A phenylalanine on one of the target's helices puts a large aromatic ring in the middle of this site, with the chain's C-terminal residues nearby. The target is a rhodanese-like domain-containing protein from Haloferula, possibly a single domain of it, and the binder is a 79-residue minibinder that contacts it through two helices.

Target sequence: MNSLARLVCFGILPMAISACTQSPAPEVIQTTPPAEAPAASPPTEKPDRPEAEIETAPIKEIDITQLFTLKTDGKTLIYDVRLPLYYQLGHIDGAILFYPKPFDEAFDKEEAQMKNALSEGKEIVLYCGGADCHDSHIVAKMIAERGIPVSVYSGGWAEWKTVGIE

Starting binder: PKRIRRKLMKLIRRLGEAQQVLRELQAMNAAGGSDAIRAAIRFVQRVIRILHNLIPAARVIYARKVREAEAVGNLDSDD

Co-folded model of the target and the binder:
């Protein structure tokens, strides 16, 4: 295999040129949702009215090695929070789509499975496209506010695919 | 343990591929570098670092699953 072909297959050159992989019909839709996520991460300054604190479950960060280890041992329930089209184009093997718009619909659908996974000692793991994607952290906060602990894999699909794990 | 062995072998193969790609990029850079070549070198170096951490983790998991399979097999083959 010559140097140029090796660079393409390793993923250094863009997939848009690729004859090395099946290209499903959708062009990369440049309708990126505007990244108008309010960058405000305000501290929750809503006054706590009665002293009853909202018991938010913990959120933790895990890296690719931790996720690989947990997944290999069958100790994860993995959610992909990307757009359905991106999930269809490729995702971490075994991941379930959790498209969070609207969040309540997705959560109501998955809540029982999340609780069952926790009862089995599994970690619930969220990921999105990669280091530039904040949706997994946003969804993680919303799930944690419902009392369910979650982990975020910030490397996302881009890292997982590039390293060559399924 | 067959599934983790396959994953481990794929990771080892991926590391060899990444190391070869890095050597090719470094040769291109020495012959006339560019910002694109340097960016590609950094990207591949990051992949190699990840694989260097991941392969030992996979080996530990593989060894554990082999021991678990041997323990079950000893129980099943007791006469």
């Amino acid at each position: 295999m010559n140097s140029l072909a090796r660079l393409v297959c390793f993923g250094i050159l863009p997939m848009a040129i690729s004859a090395c992989t099946q290209s499903p019909a959708p062009e990369v839709i440049q309708t990126t949702p505007p990244a108008e996520a309010p960058a405000a991460s305000p501290p929750t300054e809503k006054p706590d009215r009665p002293e009853a604190e909202i018991e938010t479950a913990p959120i933790k960060e895990i890296d690719i090695t931790q996720l690989f280890t947990l997944k290999t041992d069958g100790k994860t329930l993995i959610y992909d929070v990307r757009l359905p089209l991106y999930y269809q184009l490729g995702h971490i093997d075994g991941a379930i789509l959790f498209y969070p718009k609207p969040f309540d619909e997705a959560f109501d659908k998955e809540e029982a499975q999340m609780k069952n996974a926790l009862s089995e000692g599994k970690e619930i793991v969220l990921y999105c496209g990669g280091a530039d994607c904040h949706d997994s952290h946003i969804v993680a906060k919303m799930i944690a506010e419902r009392g369910i602990p979650v982990s975020v894999y910030s490397g996302g699909w881009a890292e997982w695919k590039t390293v060559g794990i399924e | 343990p067959k599934r983790i062995r396959r994953k481990l072998m794929k990771l080892i193969r991926r590391l060899g591929e990444a190391q070869q790609v890095l050597r090719e990029l470094q040769a291109m850079n020495a012959a006339g570098g560019s910002d694109a070549i340097r960016a590609a070198i950094r990207f591949v170096q990051r992949v190699i670092r990840i694989l260097h951490n991941l392969i030992p983790a996979a080996r530990v998991i593989y060894a554990r699953k082999v021991r678990e399979a041997e323990a079950v097999g000893n129980l099943d083959s007791d006469d």

Every structure and binding outcome here comes from computation rather than experiment. Each round is compared with the parent sequence, the best design up to that point, and all substitutions are in the binder.

## Round 1: R14N, G32A, V72T

With R14N, G32A and V72T, the predicted verdict is an equivalent binder, and the parent stays. In helix 1, Arg14 lies against target Phe10 and hydrogen-bonds to the backbone of Phe10 and Thr162. Asn14 bonds to the target backbone at Val163 instead, which may compensate. Binder positions 32 and 72 have no lasting target contact before or after.

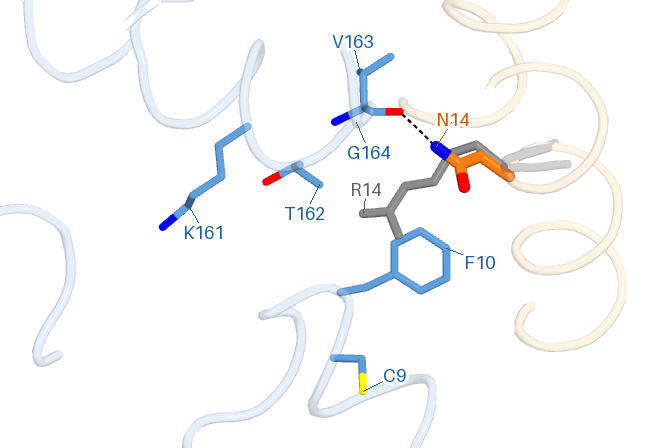
R14N near target Phe10, Thr162 and Val163, with the old side chain gray, the new one orange and target residues blue. Here and below, any dashes link polar atoms that lie close in one sampled model; only those that persist from model to model count as bonds in the text.

## Round 2: L11K, V47A, L51Q

When L11K, V47A and L51Q are made, predicted recognition deteriorates sharply, and they are dropped. In the parent, Leu11 rests on target Phe68, Leu51 meets target Val163, and Val47 grazes target Phe10 and Thr162. The variant cannot be placed reliably, so its contacts are unknown. Stripping nonpolar surface from both helices plausibly spoils the fit to this hydrophobic patch.

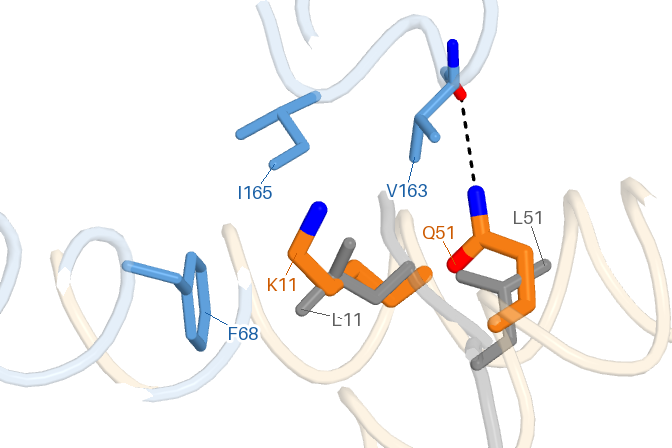
L11K and L51Q beside target Phe68, Val163 and Ile165.

## Round 3: K7Q, V44T

K7Q and V44T bring an increase in predicted binding, and the variant becomes the parent. Lys7 in helix 1 sits close to the like charge of target Lys71. Neutral Gln7 removes that pairing, lies against target Phe68 and Ile165, and hydrogen-bonds to the backbone of Gly164 and Glu166. Binder position 44 only brushes the target either way, so Gln7 is the likelier contributor, though it is not tested alone.

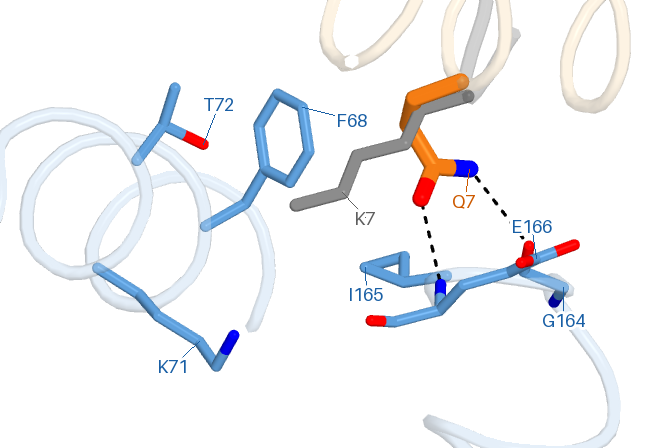
K7Q among target Phe68, Lys71, Gly164, Ile165 and Glu166.

## Round 4: R14N, A39R

After R14N and A39R, the modelled binder holds the target about as tightly as the parent, which is retained. Asn14 again trades arginine's contacts with target Phe10 and Thr162 for a backbone hydrogen bond at Val163. Binder position 39 stays off the interface. A positive charge at position 14 appears dispensable.

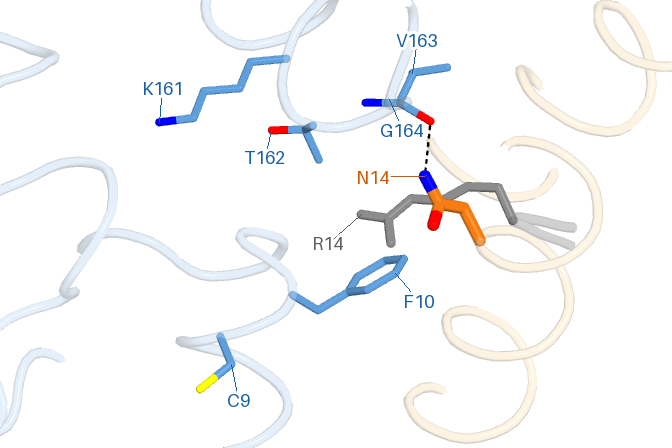
R14N beside target Phe10, Thr162 and Val163.

## Round 5: F43Y, R46Q, R64L

The helix 2 substitutions F43Y, R46Q and R64L seem to hurt predicted binding and are not kept. Tyr43 preserves phenylalanine's contact with target Thr162, adds a hydrogen bond to it and reaches Ile12. Binder position 46 only skims target Glu159 in both designs. The clearest loss is Arg64's salt bridge to target Asp73, which leucine cannot form.

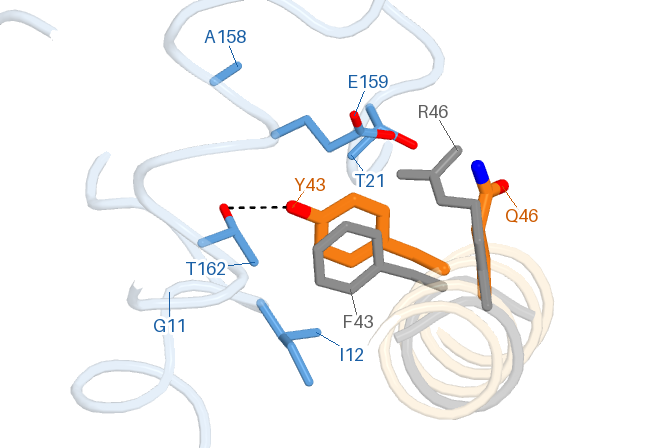
F43Y and R46Q near target Ile12, Glu159 and Thr162.

## Round 6: F43V, V47N, R64Y

With F43V, V47N and R64Y, computed affinity worsens greatly, so the parent stands. Val43 loses the ring's contact with target Thr162, and Asn47 puts a polar amide where valine grazed target Phe10 and Thr162. Tyr64 gives up the salt bridge to target Asp73. Any of these could contribute.

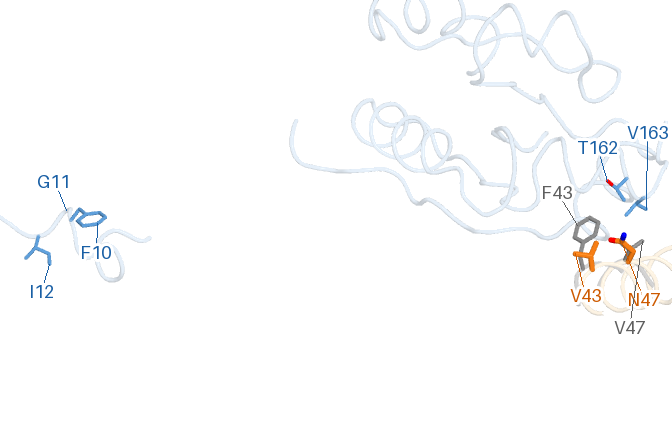
F43V and V47N facing target Phe10, Ile12 and Thr162.

## Round 7: Q7Y, K10N, I50V

Q7Y, K10N and I50V give a binder predicted to be severely impaired, and it is set aside. Tyr7 still touches target Phe68 but lacks glutamine's backbone hydrogen bonds. Asn10 loses lysine's salt bridge to target Glu166, and the smaller Val50 keeps target Ile64 and Val163 but lets go of Glu159. A new salt bridge from binder Arg6 to target Glu166 evidently does not make up for this.

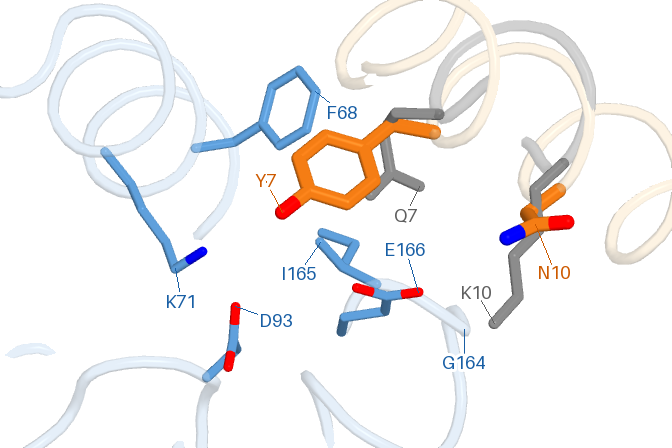
Q7Y and K10N near target Phe68, Gly164 and Glu166.

## Round 8: R14F, R46Q, L54A

Once R14F, R46Q and L54A are made, recognition is expected to deteriorate badly, and none is kept. No dependable bound structure emerges. In the parent, Leu54 in helix 2 nestles against target Thr65, Phe68 and Ile165, so alanine probably leaves a hollow. Phe14 also cannot offer the side-chain hydrogen bond that arginine and asparagine make, while Arg46 had little contact to lose.

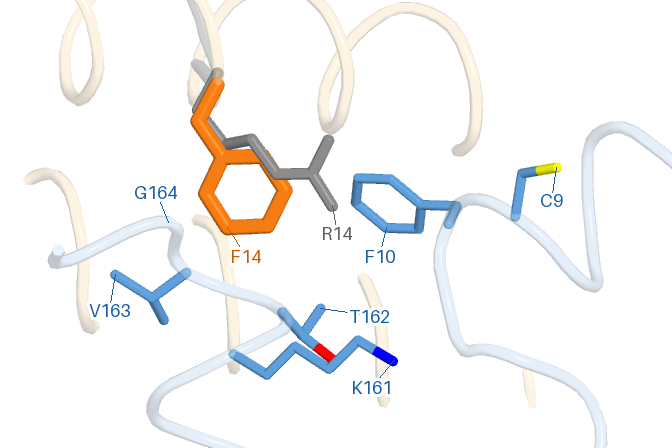
R14F near target Phe10, Thr162 and Val163, with the variant laid onto the earlier design's pose.

## Round 9: L11F, V47I

For L11F and V47I, the predicted change in binding is an increase, and both are carried forward. In this parent, Leu11 only brushes target Val163 through Ile165, whereas Phe11 settles against target Phe68 and Ile165. Ile47 turns valine's glancing contact into packing with target Thr162 and Val163. Both larger hydrophobic side chains appear to fill spare room, and their shares cannot be separated.

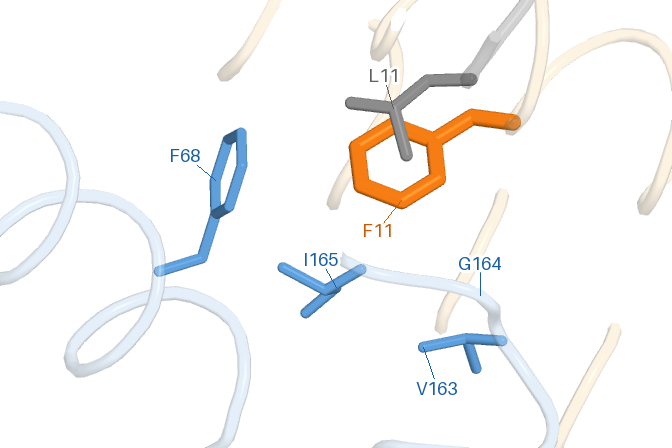
L11F beside target Phe68, Val163 and Ile165.

## Round 10: Q20T, F43H, K65R

After Q20T, F43H and K65R, the modelled binder grips more tightly than the parent and replaces it. His43 keeps phenylalanine's contact with target Ile12 and swaps Thr162 packing for a hydrogen bond to the backbone of target Phe10. Where Lys65 only skimmed target Thr72, Arg65 bonds to its backbone and forms a salt bridge with Asp73. Binder position 20 has no lasting contact in either form.

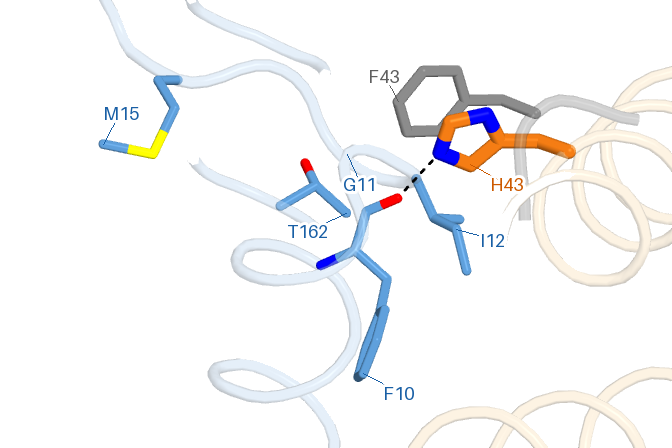
F43H near target Phe10, Ile12 and Thr162.

## Round 11: K10I, L25D

K10I and L25D seem to do little to predicted binding, and the parent stays. Ile10 keeps lysine's packing with target Gly164 and Glu166 but loses the salt bridge, while binder Arg6 picks one up with Glu166. Leu25 only grazed target Ile12, and Asp25 pairs with target Arg6 instead. The gains and losses may cancel.

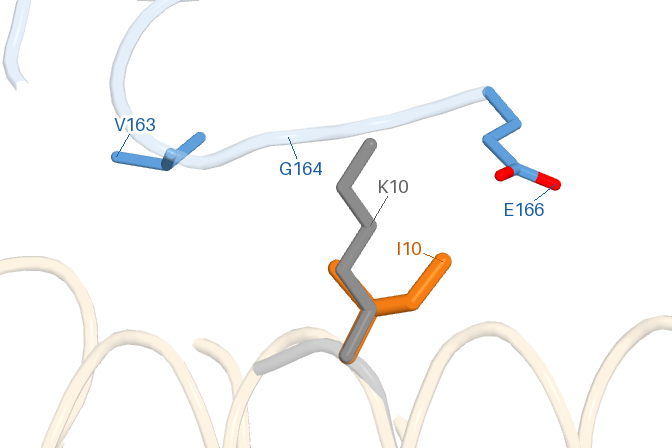
K10I beside target Val163, Gly164 and Glu166.

## Round 12: Q7N, I61V

With Q7N and I61V, computed affinity worsens, and both are dropped. Each removes one carbon. Asn7 retains target Phe68 and the backbone bond to Glu166 but loses Ile165 and the bond to Gly164. Val61 still meets target Thr72 but no longer reaches Phe68. Side-chain length seems to matter at one or both positions.

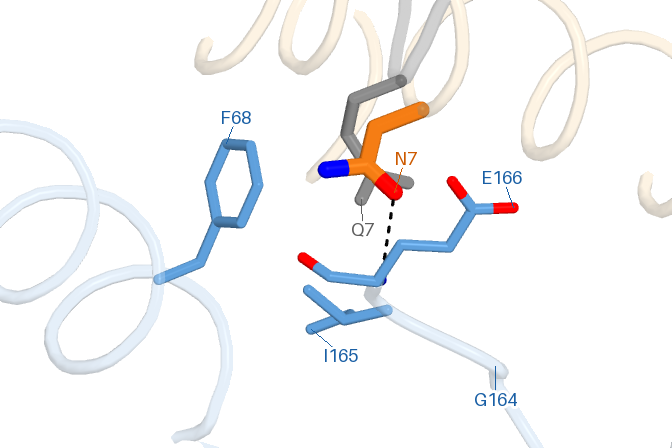
Q7N among target Phe68, Gly164, Ile165 and Glu166.

## Round 13: R46Y, R64Y

The R46Y and R64Y variant is predicted to be an impaired binder and is not adopted. In this parent, Arg46 forms a salt bridge with target Glu159 and Arg64 with target Asp73. Tyr46 keeps a hydrogen bond and packing with Glu159, but Tyr64 has no lasting contact, and binder His43 loses its backbone bond. Neutral rings seem a poorer match for these acidic partners.

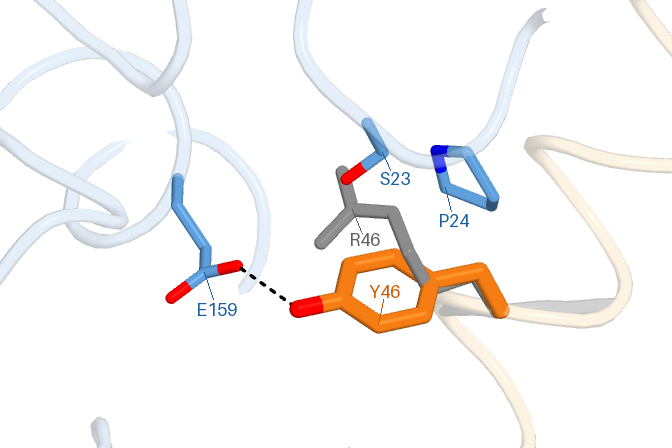
R46Y near target Glu159, with the old binder laid onto the new pose.

## Round 14: Q7Y, R64H

With Q7Y and R64H in place, predicted recognition deteriorates steeply, and the parent stands. Tyr7 covers target Phe68 and Ile165 as glutamine does, but without the backbone hydrogen bonds, suggesting that packing alone is not enough here. His64 loses the pairing with target Asp73, and binder Lys10 loses target Glu166.

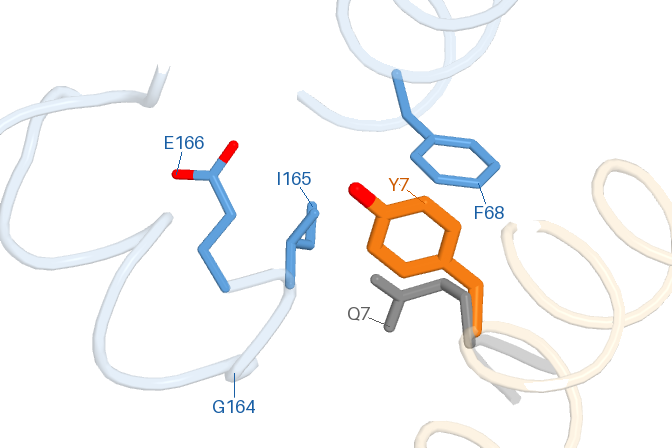
Q7Y beside target Phe68, Gly164, Ile165 and Glu166.

## Round 15: T20Q, R65K, N74D

T20Q, R65K and N74D produce no clear change in predicted binding, so the parent is retained. Gln20 just brushes target Arg6, and binder position 74 stays off the interface. Lys65 gives up arginine's bonds to target Thr72 and Asp73 at no evident cost. Since this undoes the round 10 substitutions other than F43H, His43 is the likeliest source of that gain.

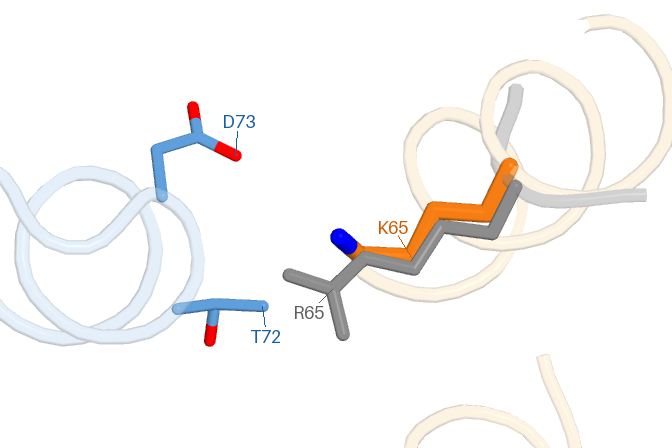
R65K beside target Thr72 and Asp73.

## Round 16: K10H, A18M, R65N

After K10H, A18M and R65N, the modelled binder holds on more loosely than the parent and is discarded. His10 bonds to the backbone of target Gly164 but loses Glu166, Met18 touches target Phe10 as alanine did, and Asn65 leaves target Thr72 and Asp73. Salt bridges at both 10 and 65 were lost harmlessly before, so the cause is unclear. Binder His43 losing its backbone bond may contribute.

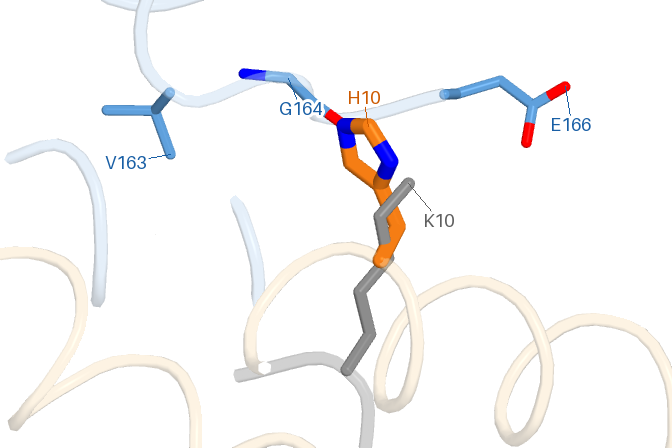
K10H near target Val163, Gly164 and Glu166.

## Round 17: R3I, Q7S

With R3I and Q7S, computed affinity worsens, and neither is kept. Arg3 only grazed target Asp93 and Glu166, and Ile3 has no lasting contact. Ser7 loses all of glutamine's packing and hydrogen bonds, probably because it is too short, making it the likelier cause.

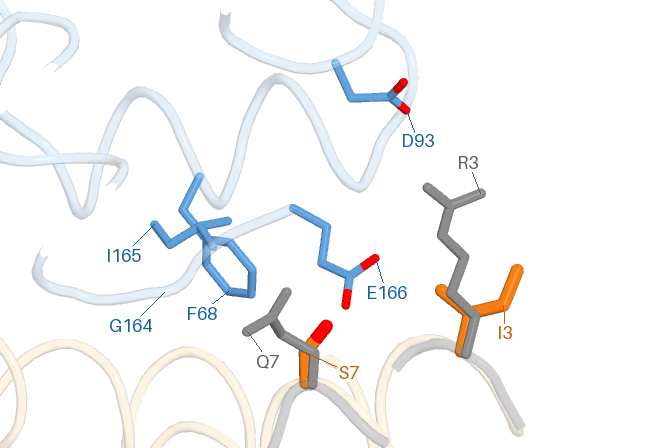
Q7S and R3I near target Phe68, Asp93, Ile165 and Glu166.

## What the predictions favor

The best design comes from round 10 and carries K7Q, L11F, Q20T, F43H, V44T, V47I and K65R. Its interface is modelled with confidence, and it is predicted to bind far better than the start.

Final binder: PKRIRRQLMKFIRRLGEAQTVLRELQAMNAAGGSDAIRAAIRHTQRIIRILHNLIPAARVIYARRVREAEAVGNLDSDD

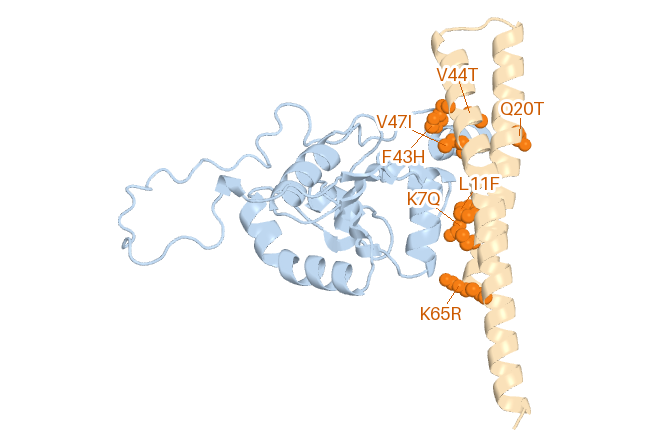
The final complex, with the target pale blue, the binder pale orange and side chains that differ from the start shown as orange spheres.

The predictions favor full-sized hydrophobic side chains at the center of the interface. Binder Phe11, Leu54 and Ile61 surround target Phe68, while binder Ile47 and Ile50 cover target Thr162, Val163 and Ile64. Variants that shrink these residues or make them polar all fare worse, though always alongside other substitutions.

Around that core, the target's exposed backbone appears to want well-placed hydrogen bonds: glutamine at binder position 7, histidine at 43, and arginine or asparagine at 14. At the edge, the models favor Arg64 opposite target Asp73, and Arg46 offers a similar pairing with target Glu159. Binder positions 10 and 65 are more forgiving, with lysine or isoleucine tolerated at 10 and arginine or lysine at 65.

The predictions argue against a positive, aromatic or shorter residue at binder position 7, against removing the charge at 64, and against thinning the hydrophobic core.